# Computed Mutational Analysis of a Minibinder Against a DUF4145 Domain-Containing Protein from Microbacteriaceae

Target sequence: MKEGVASSDLPLEWYPRVGVAPTVDDVPVHIQRAAQEAYSSASVGNHMAAILMARTVIEASAKEKDILSGNLFTKINALKDASFIRPAIAEQAHEVRFAGNDMAHGDIDVAPDATDSEEILALMAEVLSEIFQGPARLERIRAKRNS

Starting binder sequence: HNGNELARFEIVVFAEDEEEFREILRVVRELLEENGVNARVTAFRSGELLYTIILEGASRNAVIRVLAQLQERLPDLIPAAQRL

In silico complex, binder last:
Amino acid sequence: MKEGVASSDLPLEWYPRVGVAPTVDDVPVHIQRAAQEAYSSASVGNHMAAILMARTVIEASAKEKDILSGNLFTKINALKDASFIRPAIAEQAHEVRFAGNDMAHGDIDVAPDATDSEEILALMAEVLSEIFQGPARLERIRAKRNS
Amino acid sequence: HNGNELARFEIVVFAEDEEEFREILRVVRELLEENGVNARVTAFRSGELLYTIILEGASRNAVIRVLAQLQERLPDLIPAAQRL
Repeated sequence: MKEGVASSDLPLEWYPRVGVAPTVDDVPVHIQRAAQEAYSSASVGNHMAAILMARTVIEASAKEKDILSGNLFTKINALKDASFIRPAIAEQAHEVRFAGNDMAHGDIDVAPDATDSEEILALMAEVLSEIFQGPARLERIRAKRNS
Repeated sequence: HNGNELARFEIVVFAEDEEEFREILRVVRELLEENGVNARVTAFRSGELLYTIILEGASRNAVIRVLAQLQERLPDLIPAAQRL
């Protein structure tokens, strides 16, 4: 490892992590990658990283629905106002946002534990289900009926 | 913990690719210099979308200050940090 190495001439070292993640179906591929990174991070004990990625997933989901401006607080409320998510799901998205902000602004001497990341990832999953996965399931049911 | 004692810290960031991360790392190094922090800086790709910066020899108070300045310079970035 080399201090001061950030020049364009030196390759960035890679320390691969071997984690496990469930399949996150029926979401756009860039959101799928982020969600799977969140699960993979939690599986190897990187709870801080998992919560950071969960927040990233929520923001990417809003952008996918063409909600491109404002901070994450505003974007979540816009998702609700556009009826992409019910108020109860918006509350869950705000908990993910708050947890992610806490990782950036909280006490850096206090790390999140496995319970913290497990709960936040469950909230992320509810948000993804409402925005993407529920609608996709409905479309498959309708498509089968019409085939 | 004494906020002025030197310790080791981990900073984790999301970046789409190495080019984006190198810009983040460049800003971190500038901020360390501007704040007089003589920490050893190690950086590596720790996941497909995750990058890690290890600061060895920084104080808690210095890290908090640098993180706040980093977010001011890069408002879309939400870094996560912890003591090692």

All structures and outcomes below were computed by a structure prediction model, and none has been tested in the laboratory.

## Glutamate 48 to proline

Glu48 sat in a binder loop, where it formed a salt bridge with the target's Arg33 and a backbone hydrogen bond to the target's Glu37, whose like charge was close by. The Glu48-to-proline form of the binder was predicted to grip the target about as tightly as the parent, which was kept. Pro48 packed against the target's Glu37. Losing the attraction to Arg33 may have been offset by removing a negative charge from beside Glu37.

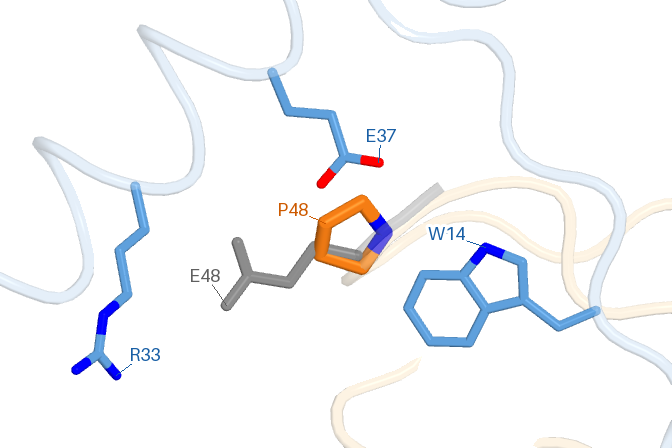
Glutamate 48 to proline, with the old side chain in gray, the new one in orange and the target's Trp14, Arg33 and Glu37 in blue. Only one of the repeated predictions is pictured each time, with dashes for its possible hydrogen bonds; the description keeps to bonds found in a majority of the models.

## Glutamate 10 to glycine and phenylalanine 44 to histidine

Glu10, on the first strand, packed against the target's Met48. Phe44, on the second strand, had no steady target contact. Following the two mutations, the target was predicted to be bound worse than by the parent, which was retained. Gly10 only grazed Met48, and His44 still found no steady partner. Glycine has no side chain to cover a methionine, which may have contributed, although the pair was not separated.

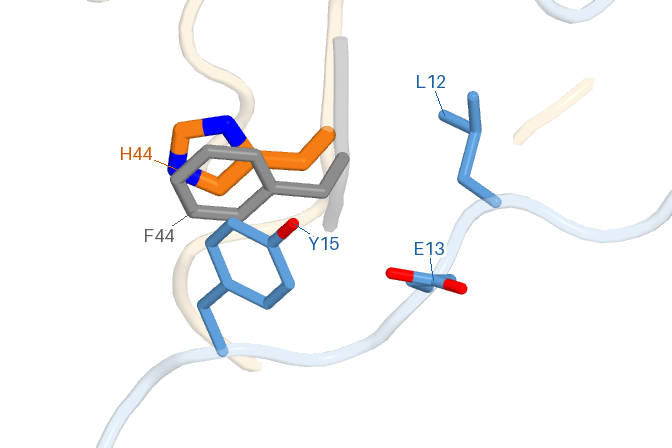
Phenylalanine 44 to histidine, shown with the target's Leu12, Glu13 and Tyr15.

## Serine 46 to glutamate and arginine 83 to lysine

Ser46, on the second strand, made slight contact with the target's Arg17. Arg83, on the last strand, paired backbone to backbone with the target's Ile108, while its side chain packed on Asp109 and formed a salt bridge with it. The double mutant was predicted to lose affinity, and the parent stayed in place. Glu46 gained a salt bridge with Arg17, but Lys83 kept only the backbone pairing. The lost charge pairing at Asp109 may have outweighed the one gained at Arg17.

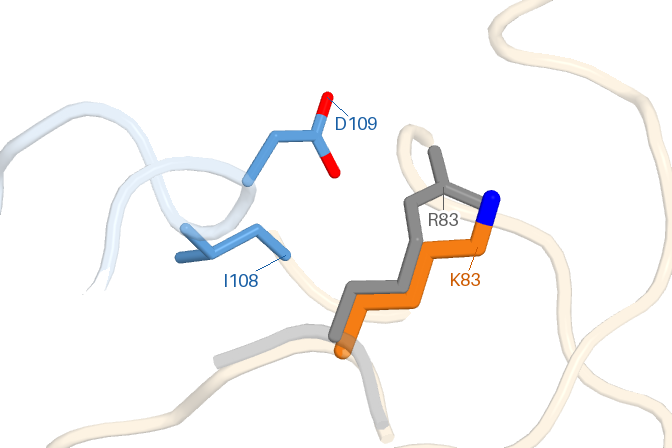
Arginine 83 to lysine, shown with the target's Ile108 and Asp109.

## Phenylalanine 9 to histidine and glutamate 18 to isoleucine

Phe9, on the first strand, packed against the target's Ile108. Glu18, on the first helix, lightly touched the target's Pro11. In the predictions, this pair of mutations seemed to hurt binding badly, so the parent was unchanged. The model no longer placed either new residue with confidence, leaving no contacts to interpret. Histidine is more polar than phenylalanine and may suit Ile108 less well, but the share due to Ile18 is unknown.

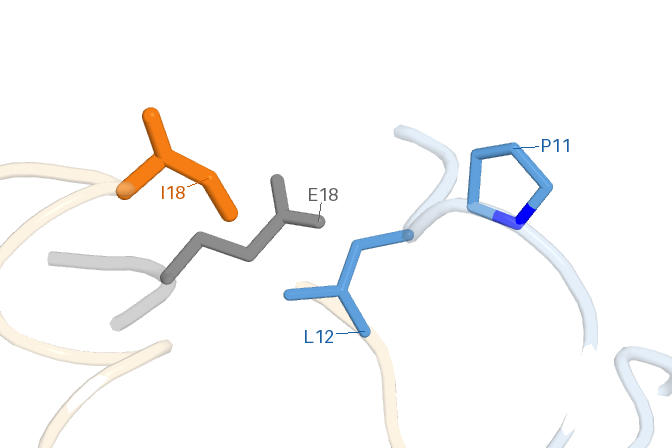
Glutamate 18 to isoleucine, shown with the target's Pro11 and Leu12.

## Leucine 50 to tyrosine

Leu50, on the third strand, packed on the target's Glu37 and Met53. Leucine 50 to tyrosine, when placed in the parent, unfavorably shifted predicted binding and was not carried forward. Tyr50 still packed on Glu37 and added Ala49 and a hydrogen bond to Asn46, but it lost Met53. The larger, more polar ring may have been a poorer partner for this partly greasy surface than leucine.

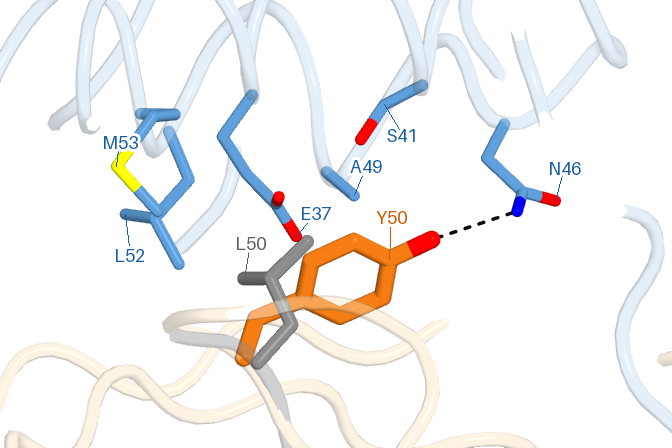
Leucine 50 to tyrosine, shown with the target's Glu37, Ser41, Asn46, Ala49, Leu52 and Met53.

## Phenylalanine 44 to histidine and isoleucine 78 to glutamine

Phe44 still lacked a steady contact in the parent. Ile78, on the last strand, packed on the target's Leu52 and Arg55. The double mutant was predicted to grip the target about as tightly as the parent, which remained the reference. His44 now packed on the target's Tyr15, and Gln78 hydrogen-bonded to Glu59. That polar contact may have compensated for the greasy packing isoleucine gave up.

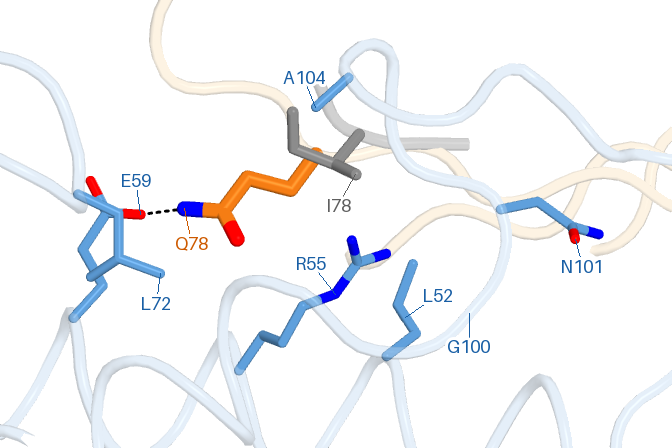
Isoleucine 78 to glutamine, shown with the target's Leu52, Arg55, Glu59, Leu72, Gly100, Asn101 and Ala104.

## Valine 13 to lysine and arginine 22 to valine

Val13, on the first strand, brushed the target's Leu52, and Arg22, on the first helix, brushed the target's Ala6. With both mutations, the target was predicted to be bound far worse than by the parent, which was kept. Neither new residue held a steady contact, and the whole binder shifted: Phe9 left Ile108, while Val12 exchanged Met48 for Met53 and Thr56. Placing a charged lysine near Leu52 may have disturbed the fit, though Val22 could also have contributed.

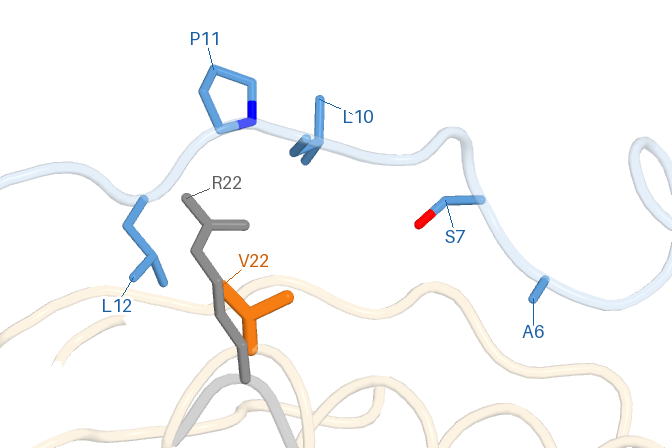
Arginine 22 to valine, shown with the target's Ala6, Ser7, Leu10, Pro11 and Leu12.

## Arginine 83 to asparagine

Arg83 again started with its backbone pairing to the target's Ile108 and its salt bridge to Asp109. The asparagine variant was predicted to keep roughly the parent's affinity, and the parent stood. Asn83 retained the backbone pairing, packed on Asp109 and replaced the salt bridge with a hydrogen bond. A neutral polar group therefore appeared sufficient beside this aspartate.

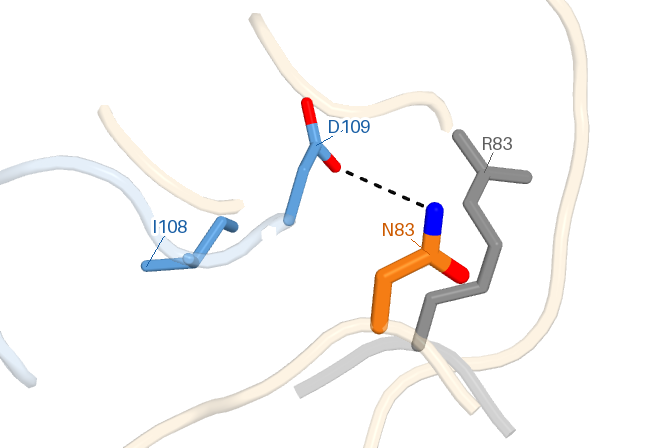
Arginine 83 to asparagine, shown with the target's Ile108 and Asp109.

## Arginine 45 to histidine and leucine 50 to glutamate

Arg45, on the second strand, made light contact with the target's Trp14, and Leu50 packed on the target's Glu37 and Met53. The two mutations together seemed, by prediction, to hurt binding severely, and the parent was retained. Neither new residue was placed confidently. Glu50 would put a negative charge where leucine had packed against the target's negative Glu37, a likely source of repulsion, but His45 was not tested separately.

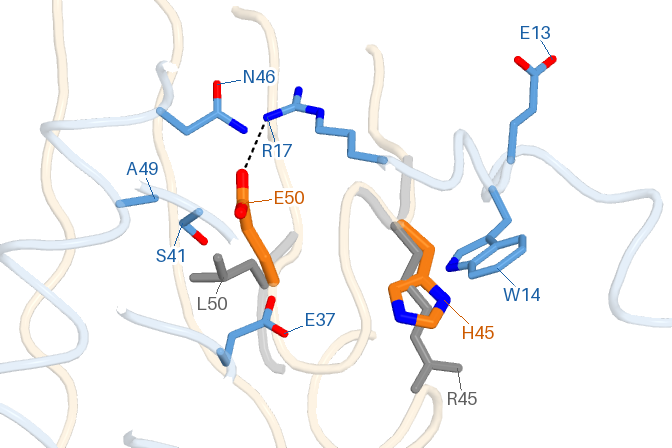
Arginine 45 to histidine and leucine 50 to glutamate, shown with the target's Glu13, Trp14, Arg17, Glu37, Ser41, Asn46 and Ala49.

## Glutamate 48 to proline and proline 79 to phenylalanine

Glu48 held its salt bridge to the target's Arg33, and Pro79, on the last strand, just touched the target's Ala104. Placed together in the parent, the two mutations favorably shifted predicted binding, and this mutant became the new parent. Pro48 packed on Trp14 and Glu37, Phe79 packed on Ala104, and Ser46 gained a backbone pairing with Arg17. Proline 48 alone had been about neutral, so the gain points to the larger, greasy Phe79 or to the combination.

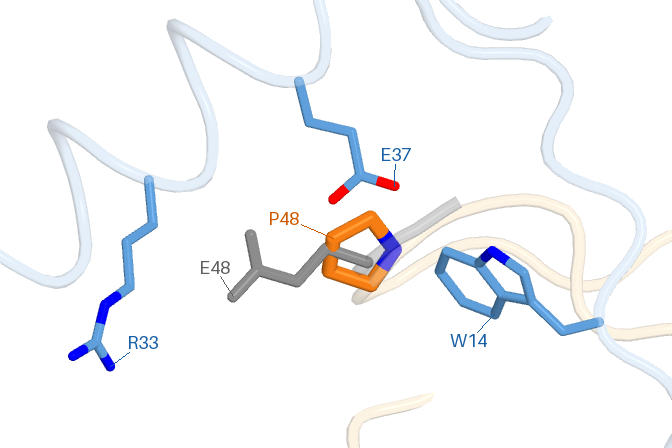
Glutamate 48 to proline, shown with the target's Trp14, Arg33 and Glu37.

## Glutamine 82 to lysine

Gln82, on the last strand, packed on the target's Met48. The lysine form was predicted to grip the target far less tightly, and the parent was unchanged. Lys82 still packed on Met48, but contacts of Glu10 and Ser46 with the target's Arg17 disappeared. Nothing in the local contacts accounts for so large a loss.

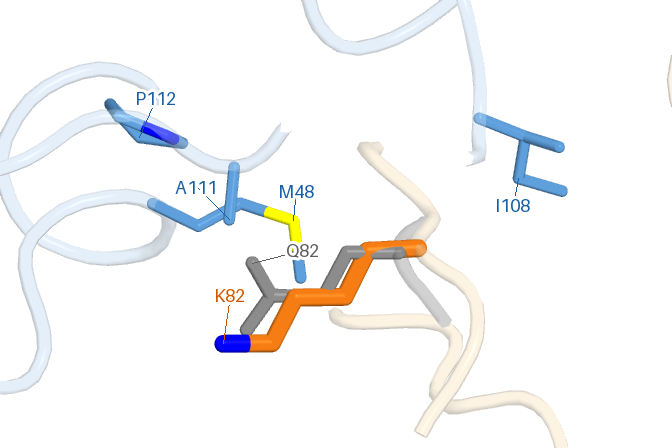
Glutamine 82 to lysine, shown with the target's Met48, Ile108, Ala111 and Pro112.

## Isoleucine 78 to histidine

In this parent, Ile78 packed on the target's Leu52. Following its change to histidine, the target was predicted to be bound better than by the parent, and the mutant replaced it. His78 hydrogen-bonded to the target's Thr56 and Glu59 while packing on Thr56. A polar aromatic ring can do both, which may explain the improvement.

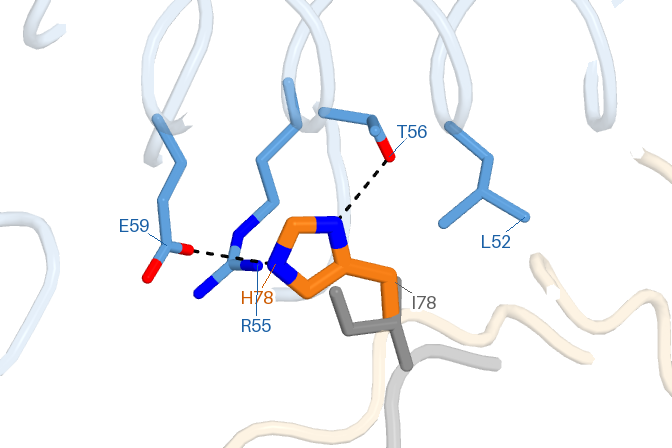
Isoleucine 78 to histidine, shown with the target's Leu52, Arg55, Thr56 and Glu59.

## Histidine 78 to lysine and alanine 81 to phenylalanine

His78 now bonded to the target's Thr56 and Glu59, and Ala81, on the same strand, packed on the target's Ile108. The double mutant was predicted to lose affinity, so the parent was kept. Lys78 formed a salt bridge with Glu59 and packed on Thr56, while Phe81 spread over Asn101, Asp102, Met103 and Ile108. More contact did not bring a better prediction; phenylalanine's bulk may have been costly, but the mutations were not separated.

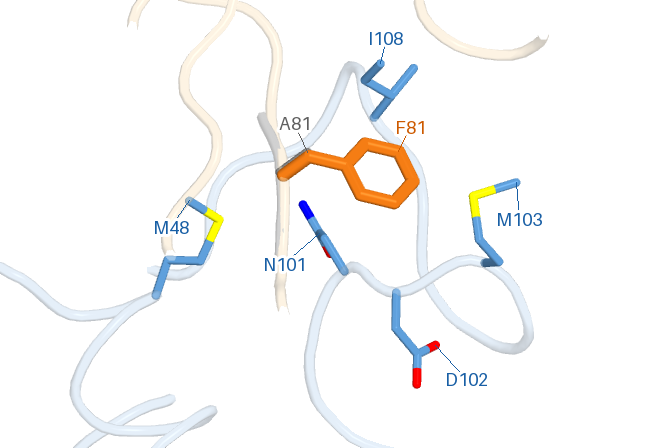
Alanine 81 to phenylalanine, shown with the target's Met48, Asn101, Asp102, Met103 and Ile108.

## Glutamine 82 to lysine, beside histidine 78

Gln82 packed on the target's Met48, as before. In this parent, the lysine mutation seemed about neutral for predicted binding, and it was not adopted. Lys82 kept the Met48 contact, and the Arg17 contacts of Glu10 and Ser46 vanished once more. The contacts do not explain why the earlier heavy penalty was absent; the two parents differed only at position 78.

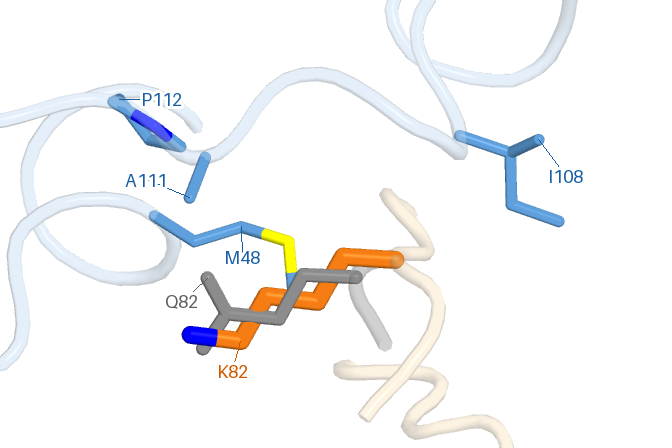
Glutamine 82 to lysine beside histidine 78, shown with the target's Met48, Ile108, Ala111 and Pro112.

## Alanine 80 to serine

Ala80, on the last strand, packed on the target's Met48. Serine in its place left predicted binding about where it was, and the parent remained. Ser80 kept the Met48 contact. The two side chains are similarly small, which probably explains the tolerance.

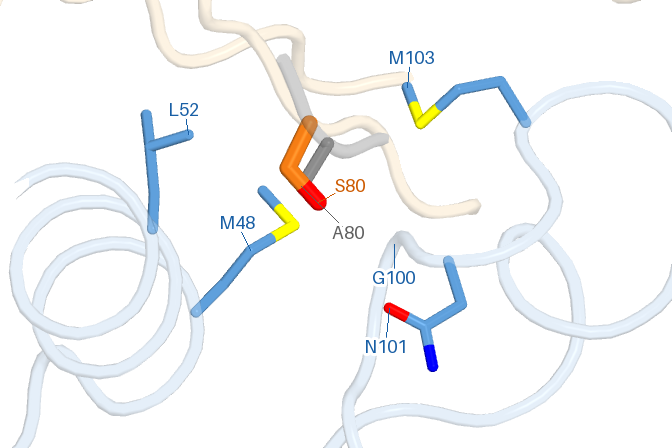
Alanine 80 to serine, shown with the target's Met48, Leu52, Gly100, Asn101 and Met103.

## Glutamate 10 to lysine and leucine 49 to phenylalanine

Glu10 now formed a salt bridge with the target's Arg17 and packed on Met48. Leu49, in a loop, packed on the target's Arg33, Ala34, Glu37 and Met53. The double mutant was predicted to grip the target less tightly, and the parent was retained. Phe49 kept all of leucine's contacts, whereas Lys10 kept only Met48. Swapping a negative charge for a positive one near Arg17 is the likelier fault, though not an isolated one.

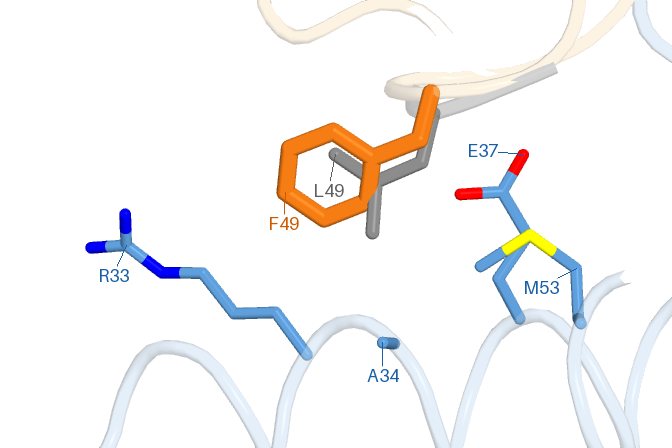
Leucine 49 to phenylalanine, shown with the target's Arg33, Ala34, Glu37 and Met53.

## Arginine 45 to leucine

In this parent, Arg45 paired through its backbone with the target's Glu13 and Tyr15 and packed on Trp14. With leucine there, the target was predicted to be bound worse than by the parent, which stayed. Leu45 only skimmed Trp14, and the backbone pairing was gone. Leucine's shorter side chain may have covered the tryptophan less well.

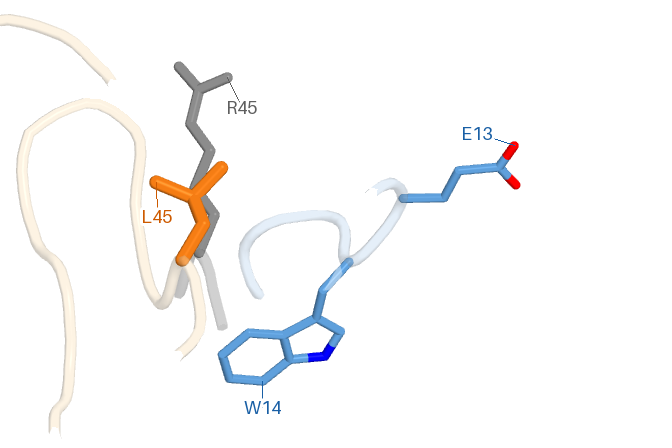
Arginine 45 to leucine, shown with the target's Glu13 and Trp14.

## Phenylalanine 9 to leucine and alanine 81 to glycine

Phe9 and Ala81 both packed on the target's Ile108. The double mutant was predicted to lose affinity, and the parent was kept. Leu9 still packed on Ile108, but Gly81 hardly reached it. Both changes removed greasy surface near Ile108, a plausible shared cause.

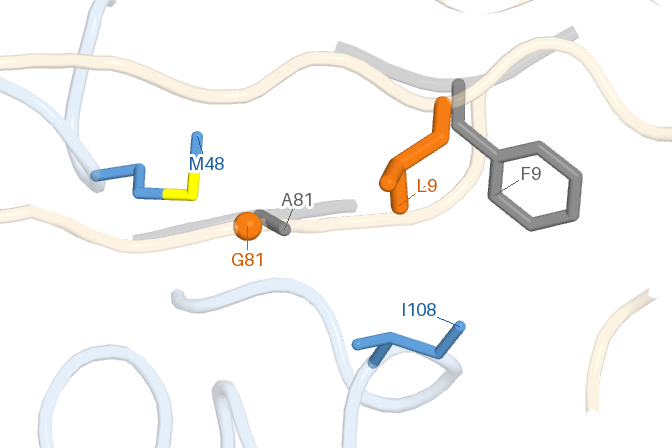
Phenylalanine 9 to leucine and alanine 81 to glycine, shown with the target's Met48 and Ile108.

## The final design

The last parent was the overall best, carrying proline 48, phenylalanine 79 and histidine 78. It was predicted to bind far better than the starting design.

Final binder sequence: HNGNELARFEIVVFAEDEEEFREILRVVRELLEENGVNARVTAFRSGPLLYTIILEGASRNAVIRVLAQLQERLPDLHFAAQRL

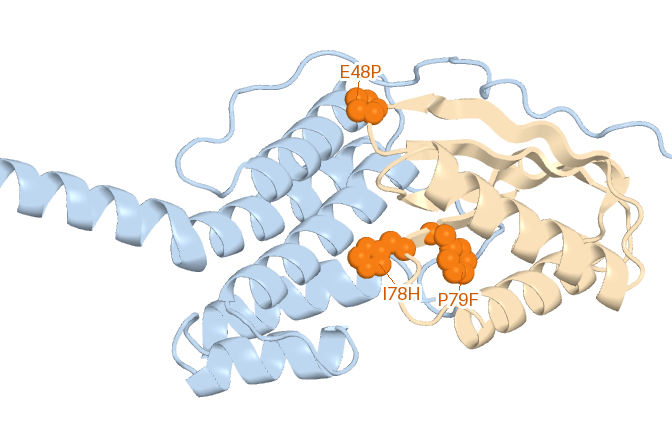
The whole final complex, with the target in pale blue, the binder in pale orange and the side chains that differ from the start as orange spheres.

## What this target wants from a binder

The predictions favor greasy side chains over the target's methionine-rich helical surface and around Ile108. Leu50 should stay leucine: tyrosine was worse alone, and glutamate was far worse alongside another mutation. Phe9 and Ala81 appear well matched to Ile108, although their replacements were only tested in pairs. Position 80 needs only a small residue, alanine or serine.

Polar groups pay where the target offers partners. Histidine 78, facing Thr56 and Glu59, was the clearest single improvement. Glutamine there was about neutral and lysine worse, each with a second mutation. Position 83 needs its backbone pairing with Ile108 and tolerates arginine or asparagine beside Asp109. Near Arg17, a negative residue at position 10 is favored over glycine or lysine, with the doubt that both came in pairs. Arg45 is preferred over leucine beside Trp14.

Proline at 48 is acceptable, and phenylalanine at 79 is promising but was never tried alone. A negative charge facing Glu37 is best avoided, as is lysine at position 82 unless histidine occupies 78. Contact counting is an unreliable guide: the contacts with Arg17 disappeared in neutral mutants as well as in worse ones.